# Side chains at a minibinder interface with an N-acetyltransferase

The starting design is an 84-residue minibinder that sits along an exposed strand of its target, an N-acetyltransferase from Synechococcaceae, or possibly one domain of it.

Target sequence: MLAGSQAVVSAWSGARLVGFGRASSDGVFRAVLWDVVVAEDQQGQGLGRRIVEALITSPTLERVERVYLMTTNSSGFYRQLGFQQVRSQQLMLRSQDDGRDTEAETSHGVSDEMN

Starting design: SNLSISELKLMLLQYKAAKKYIKKNGLPKKIKGDLIIFMGDIDKNGNATAWMLIAPENMSKEEMIKMIEKIIKALEKEIKKLQQ

A model of the two together, with the target as the first chain:
């Protein structure tokens, strides 16, 4: 394998991709939501909630004990979906690139989602 | 799309599986508009399953299959573009 089980959701308006979400899981204990995004013209219509709910209820994630994510400014959205900030733990990063081409490190977690 | 090549390849695999699913099972819950939502799981061995969660209210099974084929072609084109 492969790095483990994954769940992927995509949403289309015609042939245009307007929503996407991905999660990875060890199948039992932990899962992480990655890359949940909704196109700007589709925000405010519940698509983000549909994507996250589809991921959480998928066969890949439905039995894991905990689902994590990292978000920059969508905490209110995720709180409404039952997520809460974990205050007793800290995010730690180790870069495998020794050159520190860490130019402006990008987000390594869930993309911002407005609805 | 700002998706990686790996993500696009996962979607391509899922849409090919979704086409097979719809041919066998027909369309799922329908809603107004043209929104289509697919879900797919990929296990440890790389085996993919996919199904459609939402379909447009006014689209037939045959029209949906043609739309999926267009999506597959769009994904293949984007993957080629990113591989240059």
């Amino acid at each position: 394998m492969l790095a483990g089980s994954q769940a992927v959701v995509s949403a289309w308006s015609g042939a245009r991709l307007v929503g996407f979400g991905r999660a990875s899981s060890d199948g039992v204990f932990r899962a992480v939501l990655w890359d949940v995004v909704v196109a700007e013209d589709q925000q405010g219509q519940g698509l983000g909630r549909r994507i996250v709910e589809a991921l959480i209820t998928s066969p890949t994630l439905e039995r894991v004990e905990r689902v994590y994510l990292m978000t920059t400014n969508s905490s209110g959205f995720y709180r409404q979906l039952g997520f809460q900030q974990v205050r007793s733990q800290q995010l730690m990063l180790r870069s495998q690139d020794d050159g520190r081409d860490t130019e402006a490190e990008t987000s390594h977690g869930v993309s911002d989602e407005m609805n | 799309s700002n998706l990686s090549i790996s993500e696009l390849k996962l979607m391509l695999l899922q849409y090919k599986a979704a086409k097979k699913y719809i041919k066998k099972n027909g369309l799922p819950k329908k809603i107004k508009g043209d929104l289509i939502i697919f879900m797919g799981d990929i296990d440890k061995n790389g085996n993919a399953t996919a199904w459609m969660l939402i379909a447009p209210e006014n689209m037939s099974k045959e029209e949906m299959i043609k739309m999926i084929e267009k999506i597959i072609k769009a994904l293949e084109k984007e993957i080629k573009k990113l591989q240059q």

The binder's second strand pairs with the target's strand, making backbone hydrogen bonds from binder I36, F38, G40 and I42 to target W12, S10, V8 and Q6, respectively. Alongside it, the binder's first helix covers target V8, L17 and F20, and its second helix reaches target W12 and G14. Binder M39 and W51 lie against the region around target A54 and P59.

Every structure and binding outcome here comes from computation, and none from experiment. Each trial makes one substitution in the binder and is compared with the running best, initially the starting design.

## Trial 1: L10→F

L10→F, in the binder's first helix, is predicted to diminish binding. The leucine rests against target V8 and R22, whereas the phenylalanine variant cannot be placed on the target with confidence. A rigid ring may fit this spot less well than a branched chain, but there are no reliable new contacts to judge by.

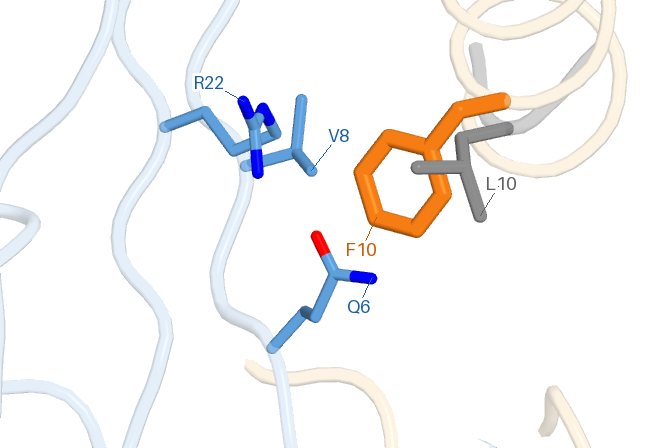
L10→F, laid onto the earlier design's pose near target Q6, V8 and R22, with the old side chain gray, the new one orange and target residues blue. In every panel, a dashed line is a polar contact in that particular model; the text goes by what most predictions agree on, which may be fewer bonds.

## Trial 2: Q14→L

With Q14→L, one turn further along the helix, predicted binding is essentially unchanged. Both side chains lie against target V8, while binder M11 loses contact with target L17. Making this position hydrophobic brings no evident advantage, and the running best keeps glutamine.

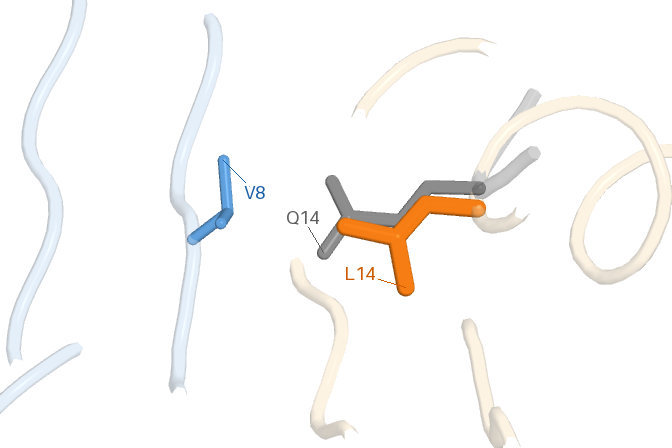
Q14→L beside target V8.

## Trial 3: I36→L

I36→L, in the binder's second strand, gives a poorer predicted binder. The backbone pairing with target W12 survives, and binder L35 even gains contact with target S13, so the contacts do not explain the decline. One possibility is that isoleucine, branched at its β-carbon, supports the strand conformation better.

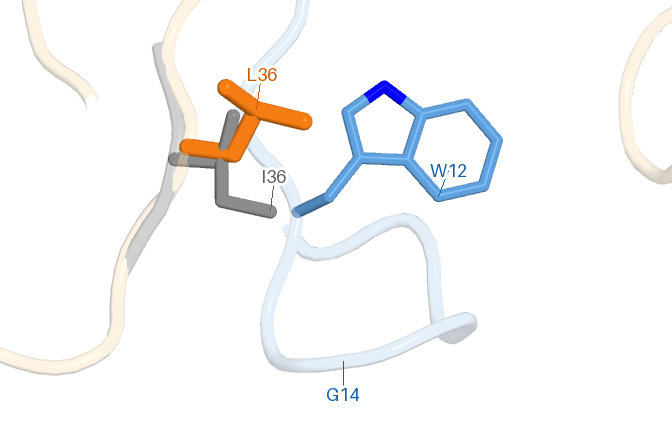
I36→L with target W12 and G14.

## Trial 4: L35→A

Shortening a binder loop residue with L35→A is predicted to diminish binding. The leucine only grazes target A11, W12, V18 and L47, yet the alanine variant has no dependable placement on the target. Leucine may shield this hydrophobic patch or shape the loop leading into the paired strand.

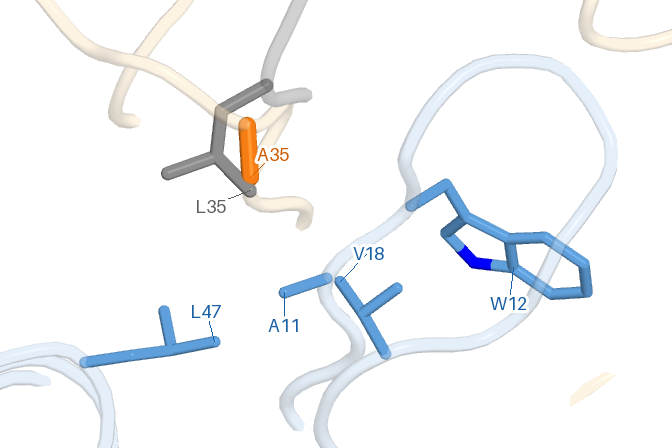
L35→A near target A11, W12, V18 and L47.

## Trial 5: I31→E

The I31→E variant, altered in the binder's first strand, is a better predicted binder. Isoleucine has no consistent contact with the target, but glutamate forms a salt bridge with target R50. Binder D41 also gains a hydrogen bond to the backbone of target T60.

The likely benefit is that a previously idle position now complements an exposed positive charge. This variant becomes the running best.

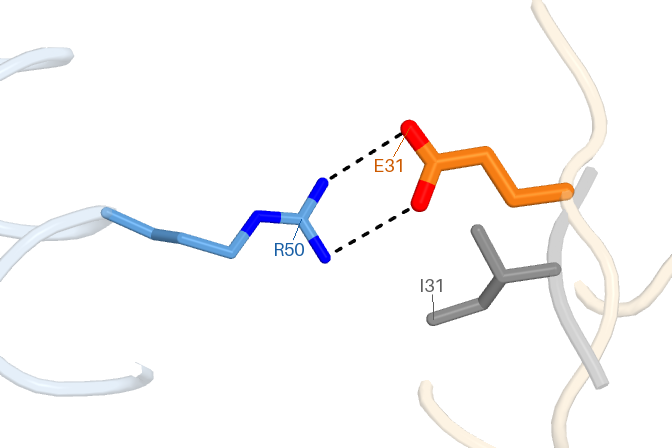
I31→E beside target R50.

## Trial 6: E7→K

Reversing a charge in the first helix with E7→K makes a poorer predicted binder. In the running best, the glutamate forms a salt bridge with target R22 but also sits near the like charge of target D35. Lysine bridges to D35 instead and still rests on target F20, while binder D41 loses its bond to the target T60 backbone. Pairing with the arginine appears to be worth more than relieving the repulsion.

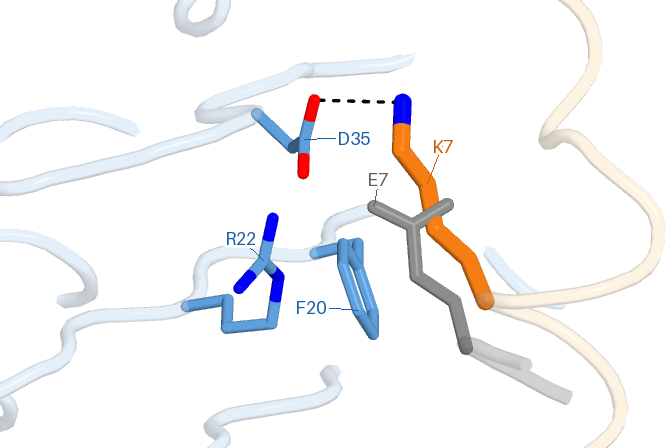
E7→K among target F20, R22 and D35.

## Trial 7: I37→Y

I37→Y, in the paired strand, is predicted to diminish binding sharply. Isoleucine lightly touches target V9, S10, A11, L47 and R50, and tyrosine settles more firmly against target V9 and A54. However, binder Q14 loses its hydrogen bond to the target V8 backbone, and binder D41 loses contact with target P59 and the T60 backbone. The ring probably makes room for itself at the expense of the wider fit.

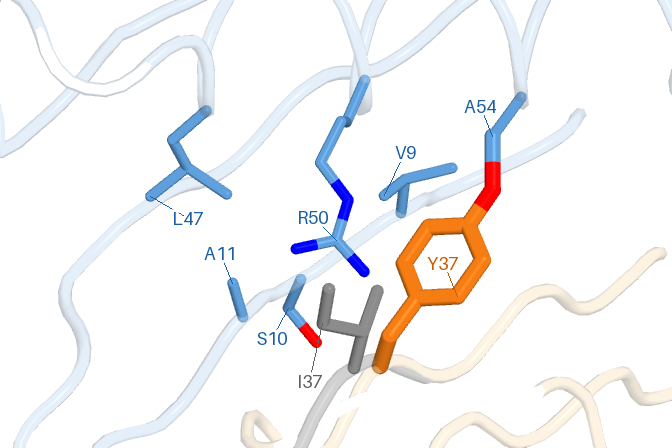
I37→Y with target V9, S10, A11, L47, R50 and A54.

## Trial 8: K44→N

The loop substitution K44→N leaves predicted binding about where it was. Lysine skims target A3, and asparagine skims target A3, G4 and S5, so neither grips this peripheral site. Binder D41 loses its bond to the target T60 backbone, evidently at little cost. The running best retains lysine.

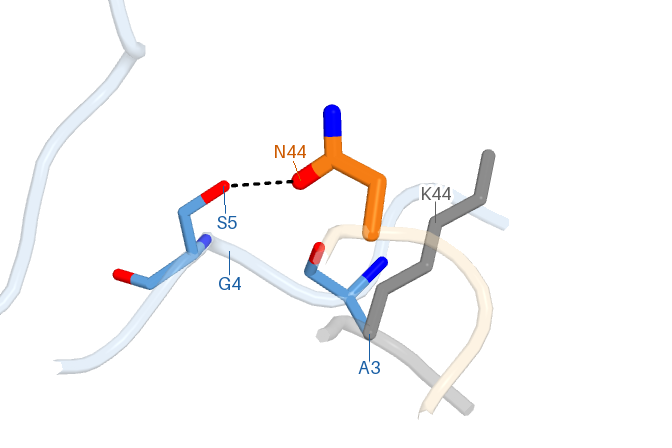
K44→N near target A3, G4 and S5.

## Trial 9: I42→A

I42→A, toward the end of the paired strand, yields a much poorer predicted binder. Isoleucine pairs through its backbone with target Q6, whereas alanine holds no stable contact. Binder Q14 and D41 lose their bonds to the target backbone, and D41 leaves target P59. New contacts from binder L10 to target Q6 and binder L35 to target V18 do not compensate.

Alanine has the same backbone groups, which suggests that the isoleucine side chain holds them in position.

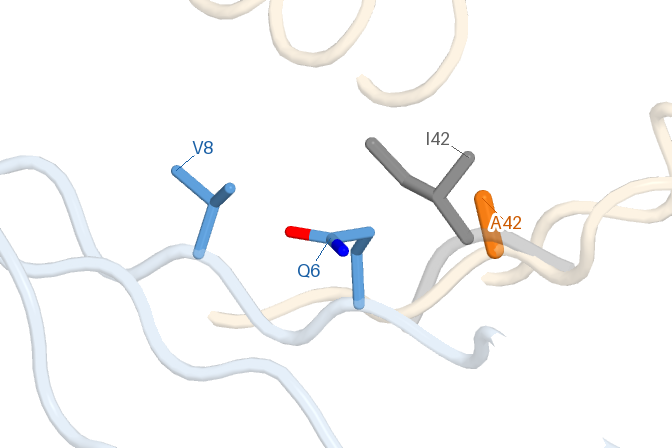
I42→A with target Q6 and V8.

## Trial 10: L10→F

Tried on the running best that carries E31, L10→F is again predicted to diminish binding. Here leucine lightly touches target Q6 and R22. Phenylalanine lies against Q6, but binder D41 comes away from target P59. Together with trial 1, this suggests that the ring is awkward to accommodate even when it finds a local partner.

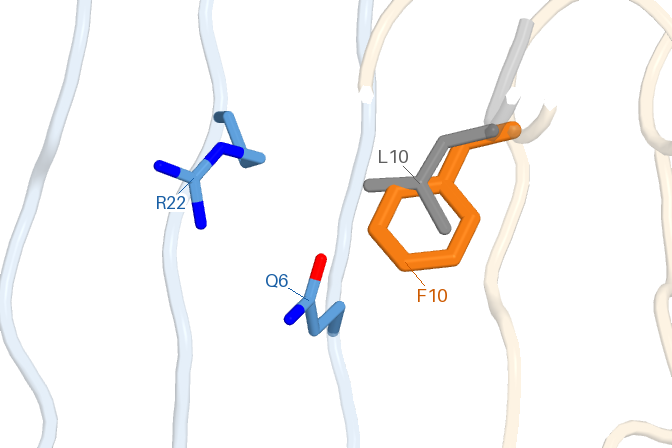
L10→F near target Q6 and R22.

## Trial 11: D34→Y

A far poorer predicted binder results from D34→Y, in the loop before the paired strand. The aspartate, which hydrogen-bonds to target S13 in the starting design, only brushes target W12 and S13 in the running best. Tyrosine instead hydrogen-bonds to target Q45. The contacts do not account for so large a decline, though a small polar residue may suit the loop's shape better.

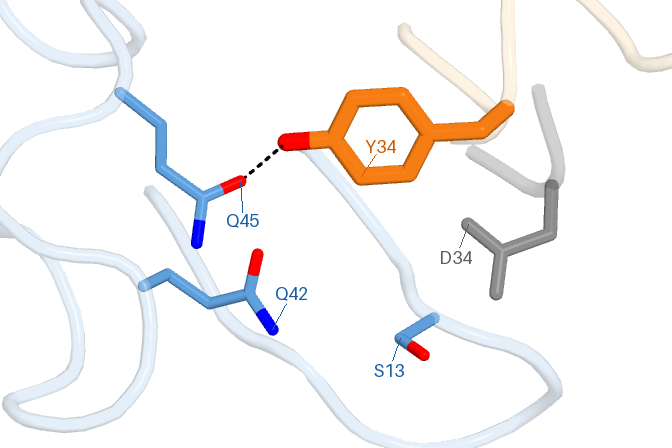
D34→Y with target S13, Q42 and Q45.

## Trial 12: I71→V

I71→V, in the binder's second helix, makes no appreciable difference to predicted binding. Valine is one carbon smaller and still rests on target W12, although binder D41 loses its bond to the target T60 backbone. Either branched hydrophobic residue seems adequate here, and isoleucine stays.

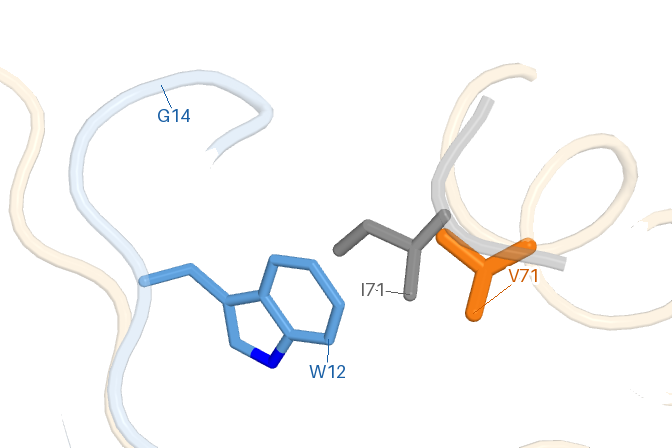
I71→V near target W12 and G14.

## Trial 13: M39→W

Enlarging a residue of the paired strand with M39→W is predicted to diminish binding. Methionine nestles against target V9 and A54, while tryptophan gives up those contacts and merely grazes target V8. A slender, flexible chain can probably follow the surface between the target's strand and helix in a way that a broad indole cannot.

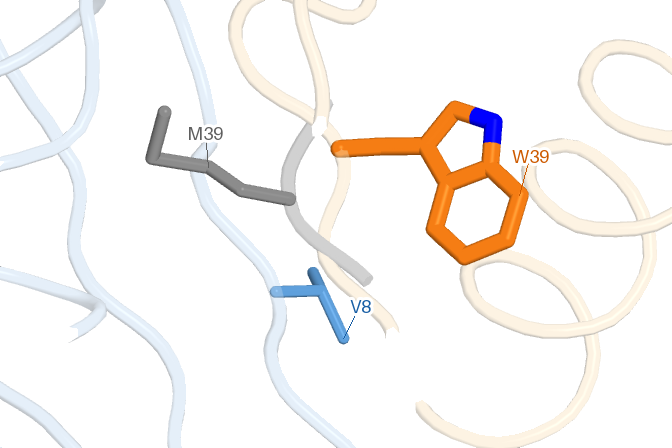
M39→W near target V8, with the old binder laid onto the new pose.

## Trial 14: A74→K

A74→K, in the second helix, is predicted to boost binding. Alanine makes no lasting contact, whereas lysine reaches a target loop and hydrogen-bonds to the backbone of A15. Binder K44 also settles against target A3.

Exposed backbone carbonyls accept hydrogen bonds, so a long side chain ending in a donor plausibly suits this edge of the interface. The running best now carries E31 and K74.

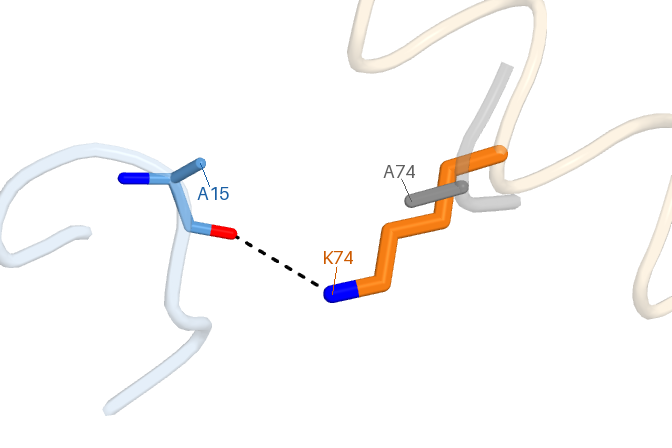
A74→K beside target A15.

## Trial 15: G40→A

Adding a methyl group to the paired strand with G40→A produces a poorer predicted binder. The backbone pairing with target V8 remains, and binder M39 and W51 gain contacts with target A7 and P59, respectively. Yet binder D41 and K74 lose their bonds to the target backbone, and binder K44 leaves target A3. These scattered changes suggest that even a methyl group shifts how the binder sits.

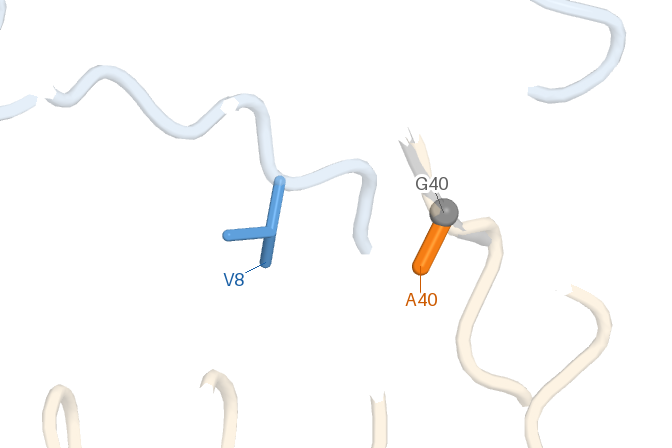
G40→A beside target V8.

## Trial 16: L35→N

L35→N is predicted to diminish binding substantially. Leucine makes glancing contact with target A11, W12, V18, L47 and R50. The polar asparagine brushes target W12, S13, V18 and Q42 instead, and binder E7 loses contact with target D35. Since alanine also fares poorly here, both size and hydrophobicity seem to matter, however light the leucine's contacts look.

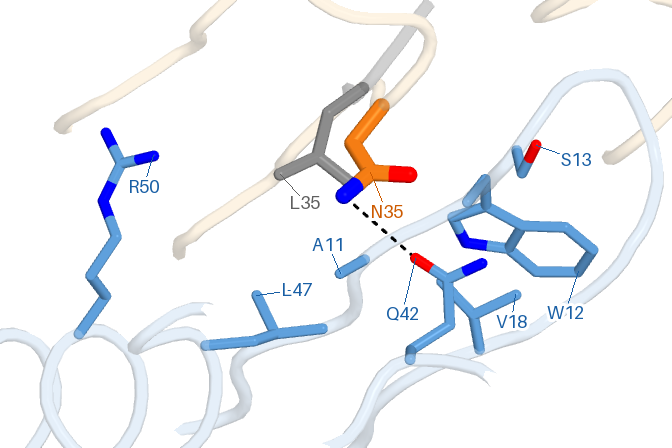
L35→N among target A11, W12, S13, V18, Q42, L47 and R50.

## Trial 17: E31→R

With E31→R, the design is a poorer predicted binder. The salt bridge to target R50 disappears, arginine finds no regular partner, and binder K30 now sits near R50, like charge against like. Binder I36 and M39 gain contacts with target W12 and A7, while binder M11 leaves target L17. Glutamate outperforms both isoleucine and arginine, supporting the inference that negative charge is what helps here.

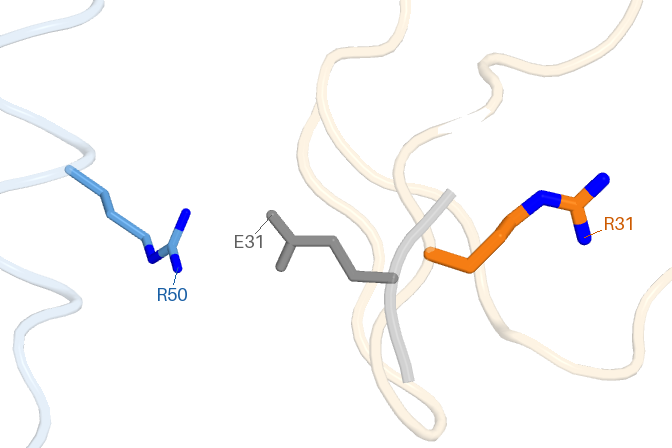
E31→R beside target R50.

## Trial 18: Y15→L

Y15→L, in the first helix, gives a better predicted binder. Tyrosine hydrogen-bonds to target S10 and W12 and lies against W12, whereas leucine only just reaches W12. Elsewhere, binder L10 and I42 gain contact with target L2, and binder K44 moves from target A3 to G4.

The local contacts do not explain the gain. The smaller side chain may let the binder settle more comfortably, including against the target's N-terminal segment. This variant becomes the running best.

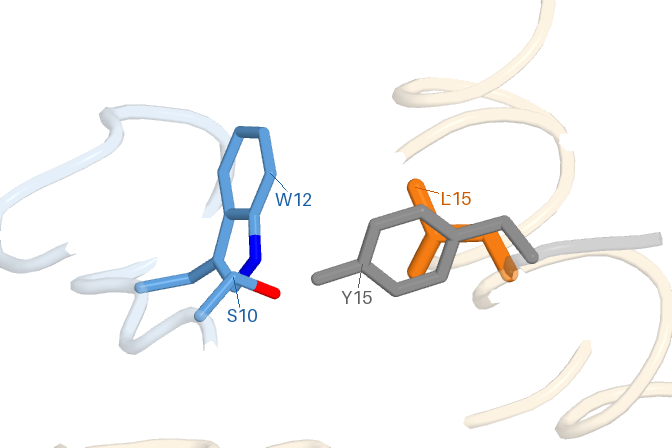
Y15→L near target S10 and W12.

## The final design

The best design overall carries I31→E, A74→K and Y15→L. It is a much better predicted binder than the starting design, and its interface is modelled with confidence.

Final design: SNLSISELKLMLLQLKAAKKYIKKNGLPKKEKGDLIIFMGDIDKNGNATAWMLIAPENMSKEEMIKMIEKIIKKLEKEIKKLQQ

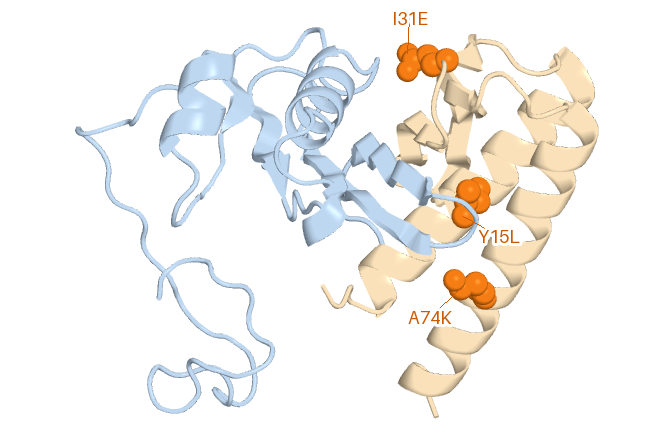
The whole final complex, with the target pale blue, the binder pale orange and the side chains that differ from the start shown as orange spheres.

## What this target wants from a binder

The predictions favor a strand that pairs with the target's backbone from Q6 to W12, using binder positions 36, 38, 40 and 42. Side-chain shape matters along it: isoleucine is preferred at 36, 37 and 42, flexible methionine at 39 and glycine at 40. The preceding loop does best with aspartate at 34 and hydrophobic leucine at 35.

Around that strand, the models favor leucine at binder positions 10 and 15, with binder L3 and M11 covering target L17 and F20. Binder position 71 accepts isoleucine or valine against target W12, and positions 14 and 44 tolerate the alternatives tried. At the edges, the preferred binder residues are glutamate at 7 for target R22, glutamate at 31 for target R50, and lysine at 74 for the backbone of target A15.

The predictions argue against aromatic rings at binder positions 10, 15, 34, 37 and 39, positive charge at 7 or 31, trimming 35 or 42 to alanine, and making 35 polar. They reward a new contact mainly when the rest of the interface stays well seated.